Side-chain swaps in a minibinder against Yersinia enterocolitica AcpY

The chosen site on AcpY posed a problem of mixed chemistry. Acidic side chains lay beside aliphatic and aromatic ones, spread over both helices and loops. A binder had to cover the greasy surfaces without stranding the nearby charges and backbone groups, which give up water when a complex forms.

Target sequence: MKPENSQECWLKSELTQIRAYAGATQHWDMQSRLIVDLHLDSLEMLELVSSVEKHTEQPLQDEIWMKWYRVQDVLDYLEEITH

Starting minibinder, 90 residues: SPEDEIELPESDEDFARYMEREFDRLWKGAEEVEAKGGPRIRRLARLSMRAVRSFRMSFRELFAQGEPIREWTRRDLRRNRRLLRELQAQ

Predicted starting complex, target first:
Amino acid sequence: MKPENSQECWLKSELTQIRAYAGATQHWDMQSRLIVDLHLDSLEMLELVSSVEKHTEQPLQDEIWMKWYRVQDVLDYLEEITH
Amino acid sequence: SPEDEIELPESDEDFARYMEREFDRLWKGAEEVEAKGGPRIRRLARLSMRAVRSFRMSFRELFAQGEPIREWTRRDLRRNRRLLRELQAQ
């Protein structure tokens, strides 16, 4: 199975990098919860937001990213905004 | 450091009340720095306020769902306190 598109590949790489700074090593997937499963803190969430803004070249409204619960929510946003 | 050691209340009711006070303190501290700062300091204070808002919103949602968030809460509170201390030292 090759489920990845360019947005999914980018997101996986970016989250891996953010989690590496936090020292997190557990397995995760697109259904993982950003806080409960990946343990992102509020500053790591803002790092993700900044990276998404840079990647999409668009500002990201707080009302949008504050509702992100699972990694899939970030991917859904990326696929929506880039098309 | 001694400020990095956090004792959270054992009961869920006291825990939630404690955290709402902590969110208020973090927010107001950053607001005070923002009010007196130049452009660079204001941007950093706004970053701190965005982090507090994200923390507060995530906390309320996860707490309402009964998720096990005490260790996450300690880490996020510790990091937000540290950011605010750095801003206040400017």
């Amino acid at each position: 199975m090759k489920p990845e598109n360019s947005q999914e590949c980018w997101l996986k790489s970016e989250l891996t990098q953010i989690r590496a700074y936090a020292g997190a090593t557990q397995h995760w997937d697109m259904q993982s919860r950003l806080i409960v499963d990946l343990h992102l803190d509020s500053l790591e969430m803002l790092e993700l937001v900044s990276s998404v803004e840079k990647h999409t070249e668009q500002p990201l409204q707080d009302e949008i990213w504050m509702k992100w619960y699972r990694v899939q929510d970030v991917l859904d946003y990326l696929e929506e905004i880039t098309h | 450091s001694p400020e990095d050691e956090i004792e959270l209340p054992e009961s869920d009711e006291d825990f939630a009340r404690y955290m709402e006070r902590e969110f208020d303190r973090l927010w107001k501290g950053a607001e005070e720095v923002e009010a007196k700062g130049g452009p660079r300091i204001r941007r950093l204070a706004r970053l701190s306020m965005r982090a507090v808002r994200s923390f507060r919103m995530s906390f309320r949602e996860l707490f309402a769902q009964g998720e096990p968030i005490r260790e996450w809460t300690r880490r996020d509170l510790r990091r937000n306190r540290r950011l605010l201390r750095e801003l206040q030292a400017q």

Every structure and every judgement of binding here came from computational prediction, and none from measurement.

In the starting model, the binder's second helix lay against target Leu46, Trp65 and Met66, and its Arg50 and Arg53 paired with target Asp62. Binder Leu62 and Trp72 met the target loop around Ile35, while the third helix addressed target Asp41, Ser42 and Leu43. A script chose the swaps, all in the binder, and each mutant was compared with the baseline, meaning the best design up to that point.

Mutant 1. The swap was L62Y, and the predicted verdict was destabilizing for binding. Binder Leu62, in the second helix, had rested against target Ile35 and Val36, a natural match of aliphatic side chains. The mutant could not be placed reliably on the target, so the tyrosine's contacts were unknown. A larger, stiffer ring may have been hard to accommodate in these particular surroundings. The starting design remained the baseline.

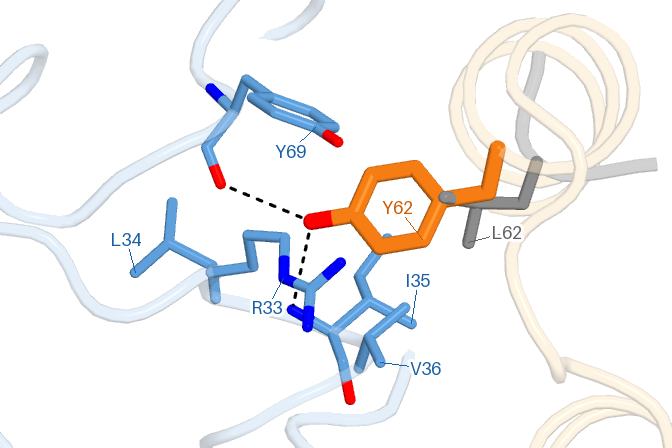
L62Y near target Arg33, Leu34, Ile35, Val36 and Tyr69, with the old side chain gray, the new one orange and the target's residues blue. These views use one predicted model apiece and draw its polar contacts as dashes; only those that persist from model to model count as bonds in the text.

Mutant 2. The predicted effect of F55E with N80H was much weaker binding. Binder Phe55, in the second helix, had only grazed target Ser42, while Asn80, in the third, had hydrogen-bonded to that serine. No trustworthy complex emerged. Replacing an aromatic ring with a charge could have unsettled the binder's fold, and histidine may not have reproduced the amide's hydrogen bond, but the two effects could not be separated. Both swaps were dropped.

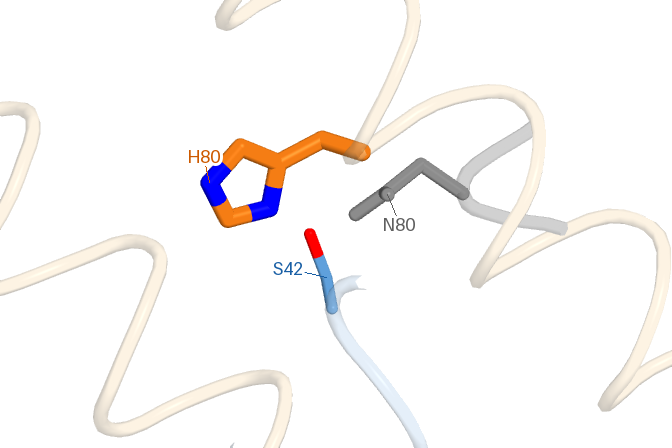
N80H beside target Ser42.

Mutant 3. Assuming the binder acquired F55H and L83E, the complex was expected to be far less stable. Binder Phe55 had been at the fringe of target Ser42, and Leu83, in the third helix, at the fringe of target Leu43. Again the binding geometry was uncertain. Such faint contacts hardly explained the loss, although both swaps made hydrophobic residues more polar and might have loosened the packing between the binder's helices. Neither could be blamed alone, and neither was kept.

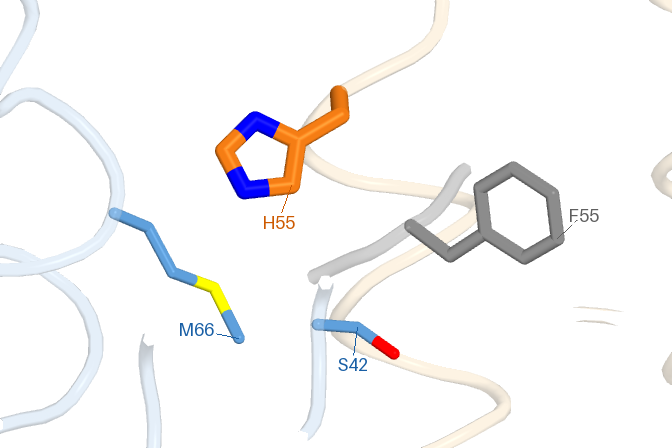
F55H near target Ser42 and Met66, with the mutant superimposed on the earlier design's pose.

Mutant 4. With S58G in place, the binder appeared in the prediction to outbind the baseline. Position 58, in the second helix, only brushed target Ile35, whether as serine or as glycine. The differences lay elsewhere: binder Ser54 gained contact with target Ser42, and Trp72 with target His39 and Asp41, while Leu47 lost its hold on target Leu46. Glycine usually costs a helix some stability, but here removing the side chain may have let neighbouring residues settle closer. This mutant became the baseline.

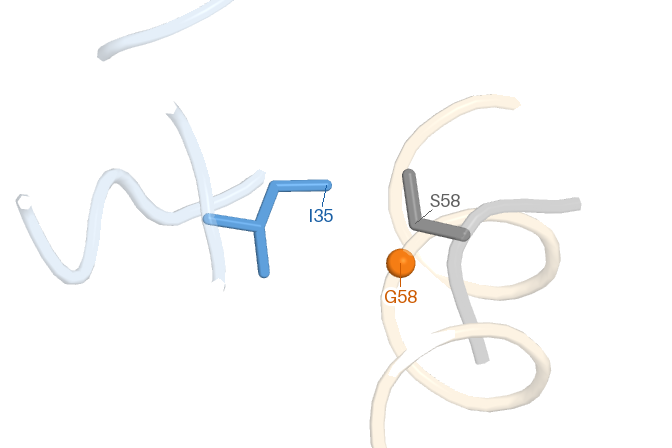
S58G beside target Ile35.

Mutant 5. The mutant carrying R50N and M57Y looked like a far worse binder than the baseline in the model. In the second helix, Arg50 had lain along target Leu46 and formed a salt bridge with target Asp62, whereas the short, neutral asparagine touched target Trp65 instead. Position 57 traded methionine's contact with target Met66 for tyrosine's with target Ile35. Binder Gln65 gained target Val36, but Glu61 left target Tyr69 and Arg75 lost a hydrogen bond to the backbone of target His39. The missing salt bridge was a plausible cause, though the pairing left that open. Both swaps were discarded.

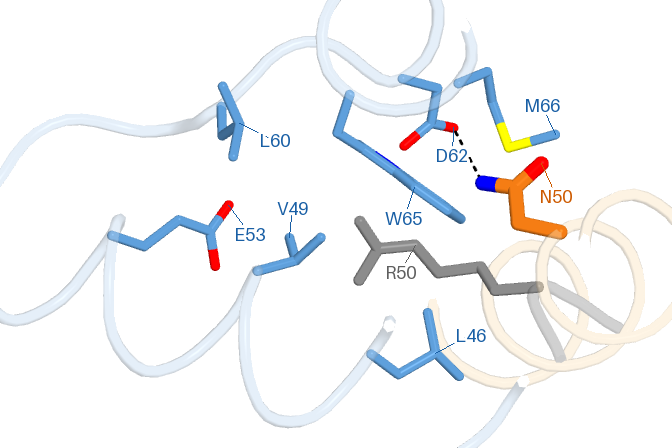
R50N among target Leu46, Val49, Glu53, Leu60, Asp62, Trp65 and Met66.

Mutant 6. The predicted consequence of M57R was greatly weakened binding. Binder Met57 had leaned against target Met66, one flexible nonpolar chain on another. With arginine there, no dependable pose was found. A charged group needs polar partners when it enters an interface, and this version of the binder may not have positioned it to reach any. The baseline still carried only S58G.

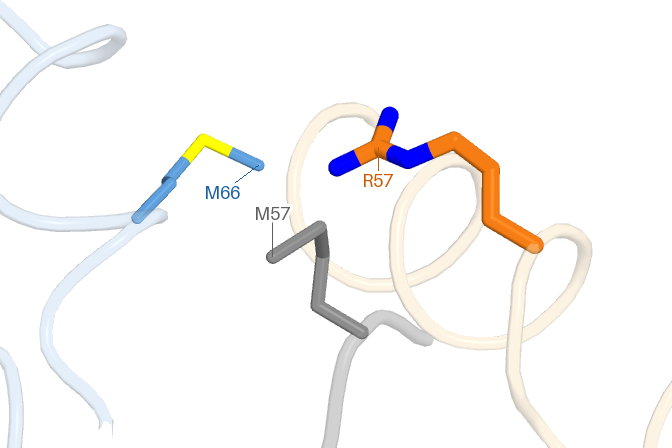
M57R near target Met66, with the mutant superimposed on the earlier design's pose.

Mutant 7. For E61A, the computed verdict was destabilizing for binding. Binder Glu61, in the second helix, had lain against target Tyr69, and alanine made no lasting contact with the target. Glutamate has methylene groups that can cover part of an aromatic ring while its charge stays in water, so the loss probably reflected that missing surface. Glu61 was retained.

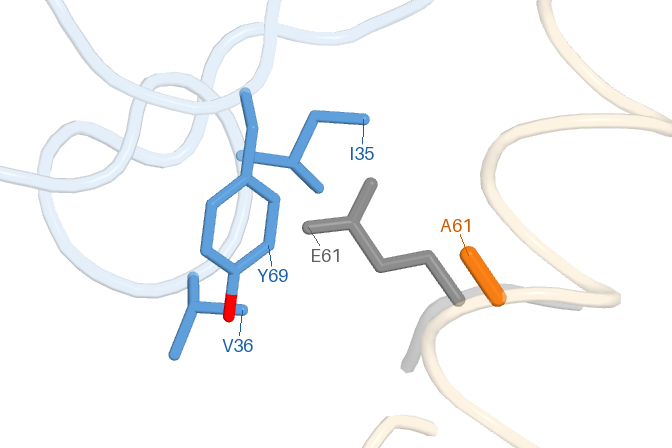
E61A near target Ile35, Val36 and Tyr69.

Mutant 8. A51E was expected to make binding much weaker. Binder Ala51, in the second helix, sat just within reach of target Ser42, Leu43 and Leu46, and the glutamate mutant gave no credible arrangement on the target. Light contact need not mean spare room: a methyl group facing several residues may occupy a gap too narrow for a long polar side chain. Alanine stayed.

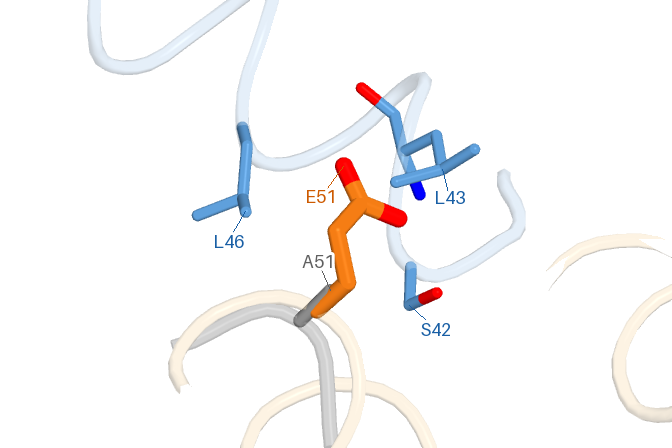
A51E near target Ser42, Leu43 and Leu46, with the mutant superimposed on the earlier design's pose.

Mutant 9. Once the binder acquired W27Y, the complex was predicted to be more stable. Position 27 lay in the first helix, and neither aromatic residue made steady contact with the target. The only interface change was the loss of the hydrogen bond from binder Arg75 to the backbone of target His39, so the contacts did not explain the gain. An effect on the binder's own packing was possible. W27Y joined S58G in the baseline.

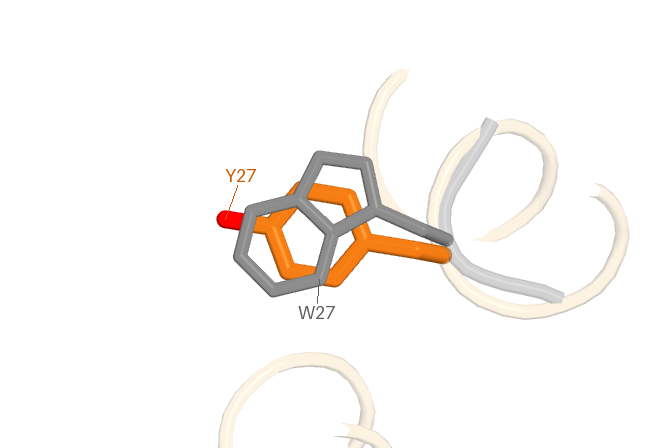
W27Y, with no target residue close enough to be drawn.

Mutant 10. With R50Y in place, the modelled binder fell far short of the baseline. Tyrosine met target Trp65 and Met66, giving up arginine's contact with target Leu46 and its salt bridge to target Asp62. The binder also shifted on the target: its Arg53 lost Asp62, Ser54 lost Trp65 and Met57 lost Met66. The new aromatic contacts apparently could not replace a charge pair that helped hold the second helix in register. The swap was rejected.

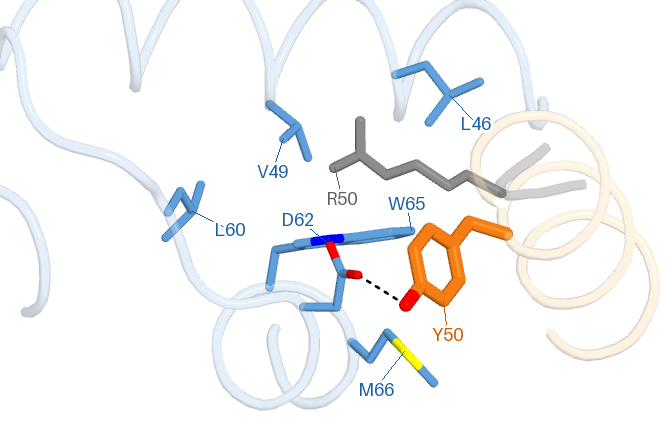
R50Y among target Leu46, Val49, Leu60, Asp62, Trp65 and Met66.

Mutant 11. The R50M mutant looked, by prediction, like a much poorer binder than the baseline. Methionine kept much of arginine's length and flexibility, but it too went to target Trp65 and Met66 in place of Leu46 and Asp62. Binder Glu67 also lost contact with target Val36, and Trp72 lost its hydrogen bond to the backbone of target Leu40. Asparagine, tyrosine and methionine had all forfeited the salt bridge, which suggested that the positive charge mattered. Arg50 was kept.

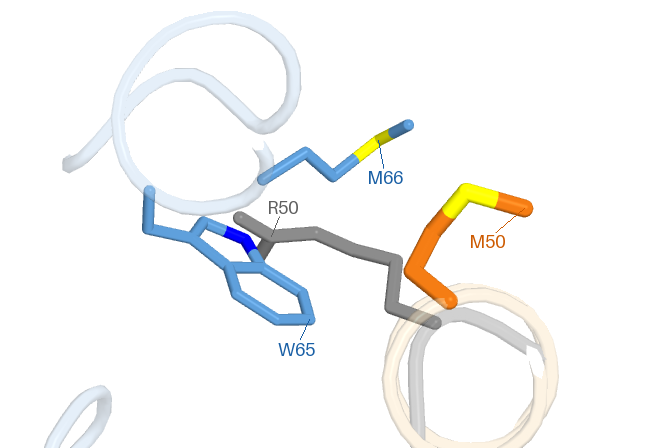
R50M near target Trp65 and Met66, with the old binder superimposed on the new pose.

Mutant 12. The expected consequence of M57R together with L62Y was strengthened binding. Binder Arg57 preserved methionine's contact with target Met66 and added hydrogen bonds to the backbone of target Met66 and Trp68. Binder Tyr62 preserved leucine's contacts with target Ile35 and Val36, and hydrogen-bonded to the Ile35 backbone and to target His39. Only the contact of binder Glu67 with Val36 was lost. Each new side chain thus offered a nonpolar body and a polar tip with partners to receive it. Yet each had been unfavorable alone, L62Y in the starting design and M57R after S58G. They may have needed each other, the swaps accumulated since, or both. The pair entered the baseline.

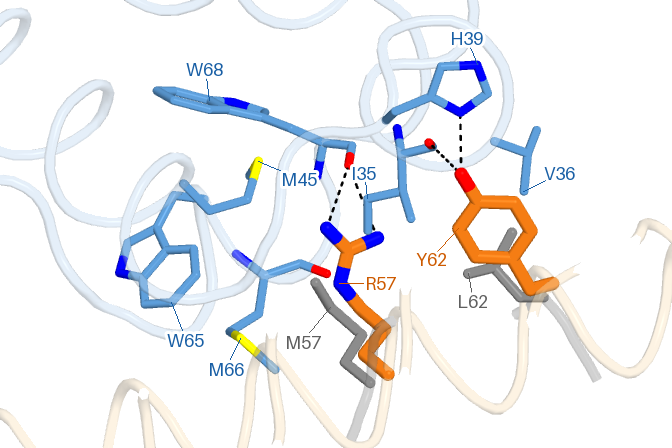
M57R and L62Y among target Ile35, Val36, His39, Met45, Trp65, Met66 and Trp68.

Mutant 13. The swaps were E5V and S54G, and the predicted verdict was destabilizing for binding. Position 5, in a loop near the binder's amino terminus, had no steady target contact before or after. Ser54, in the second helix, had fitted against target Ser42 and Trp65, whereas glycine only skimmed those residues and Met66. Binder Glu67 regained target Val36. Thinner packing at position 54 was the more obvious explanation, but E5V was not tested separately. Neither was carried forward.

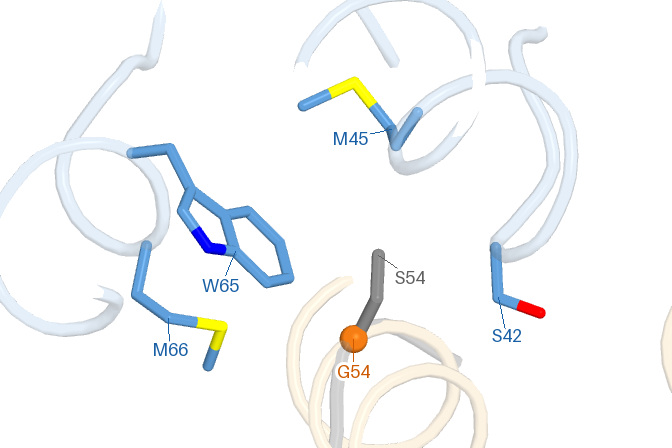
S54G near target Ser42, Met45, Trp65 and Met66.

Mutant 14. The computed effect of T73A was weaker binding. Neither threonine nor alanine at this third-helix position held a contact with the target, and binder Gln65 even gained a hydrogen bond to target Tyr69. The interface therefore offered no explanation for the decline. Thr73 stayed in the baseline.

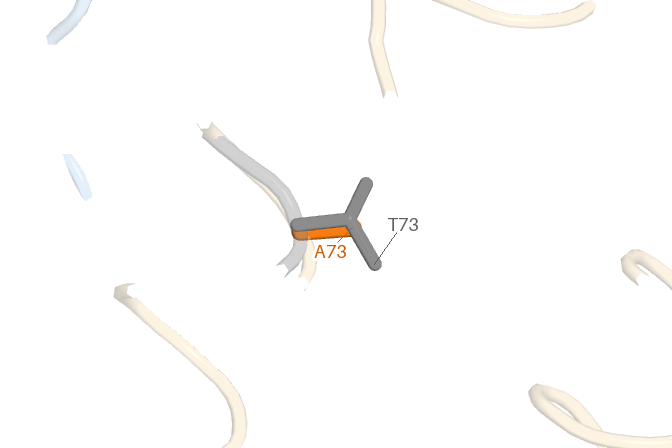
T73A, with no target residue near enough to be shown.

Mutant 15. Assuming the binder took on E61H, the computed complex was much less stable. In the baseline, Glu61 touched both target Val36 and Tyr69, and histidine kept only Tyr69. Binder Arg53 gained target Met66, but target His39 lost both its hydrogen bond with Tyr62 and its contact with Trp72. Taken with E61A, this suggested that glutamate's reach and flexibility suited the spot better than either a stub or a ring. The swap was set aside.

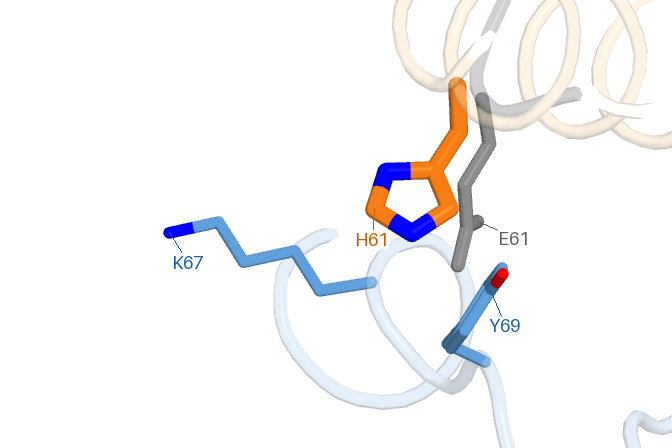
E61H near target Lys67 and Tyr69, with the old binder superimposed on the new pose.

Mutant 16. With D76E in place, the binder was predicted to underperform the baseline by a wide margin. Asp76, in the third helix, had hydrogen-bonded to the side chain and backbone of target Ser42, despite lying close to the like charge of target Asp41. Glutamate kept all of these features. However, binder Trp72 lost contact with Asp41 and Arg79 lost its salt bridge to target Glu44, while Arg53 gained target Met66 and Glu67 gained target Val36. The extra methylene may have nudged the helix away from its acidic partners. Aspartate was retained.

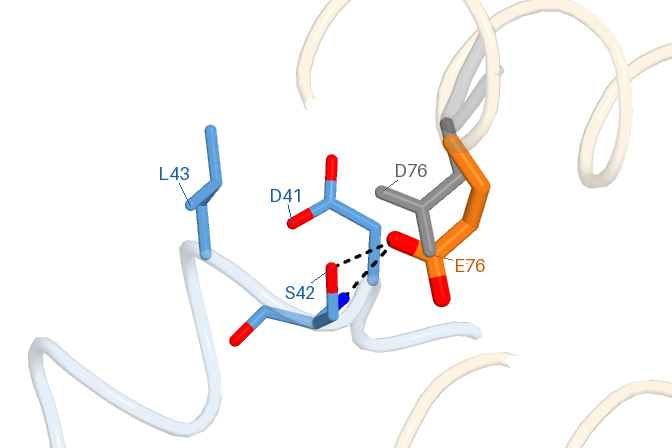
D76E beside target Asp41, Ser42 and Leu43.

Mutant 17. The A51Q mutant looked like a far worse binder than the baseline in the prediction. Where binder Ala51 had lightly touched target Ser42, Leu43 and Leu46, glutamine left the complex without a reliable pose. Because neutral glutamine fared as poorly as glutamate, charge alone was an unlikely cause, and bulk or polarity fitted both results. The baseline was unchanged.

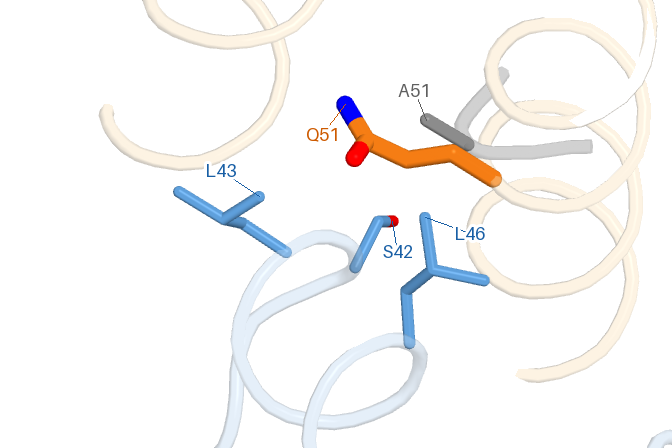
A51Q beside target Ser42, Leu43 and Leu46.

The best design overall was mutant 12, carrying W27Y, M57R, S58G and L62Y. It was predicted to bind far better than the starting design, and its interface was modelled with confidence.

Final sequence: SPEDEIELPESDEDFARYMEREFDRLYKGAEEVEAKGGPRIRRLARLSMRAVRSFRRGFREYFAQGEPIREWTRRDLRRNRRLLRELQAQ

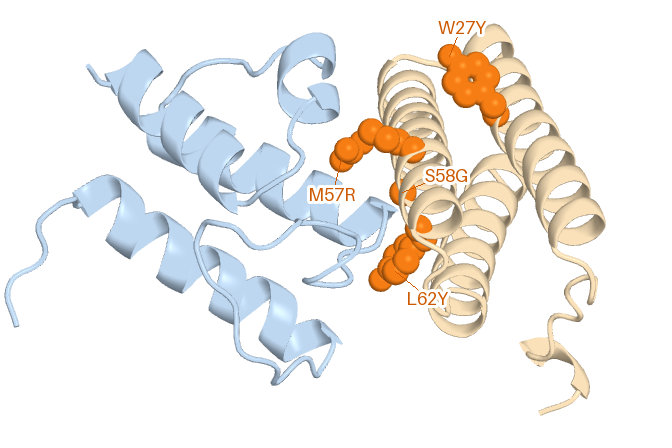
The whole final complex, with the target pale blue, the binder pale orange and the side chains that differ from the start as orange spheres.

The predictions favored a binder that met this target's acids with arginines: Arg50 and Arg53 at target Asp62, and Arg75 and Arg79 at target Asp41 and Glu44. Around target Ser42 they favored the short hydrogen-bonding side chains of Asp76 and Asn80. The target's nonpolar patches were best served by residues that could both pack and hydrogen-bond, with Tyr62 and Trp72 along the loop from Ile35 to Asp41, and Arg57 at Met66 and the Trp68 backbone. Arg57 and Tyr62 helped only as a pair, in a binder that already had Gly58 and Tyr27. Binder Leu47 covered target Leu46, the long Glu61 spanned target Val36 and Tyr69, and small residues suited positions 51, 54 and 58, with serine apparently preferable to glycine at 54.

The models argued against removing the charge at binder position 50, putting long polar side chains at 51, lengthening Asp76, or replacing Glu61 with alanine or histidine. Less certainly, because the swaps came in pairs, they disfavored polar replacements for Phe55 and Leu83. They also favored keeping Thr73, which showed that a residue out of contact with the target was not necessarily free to change.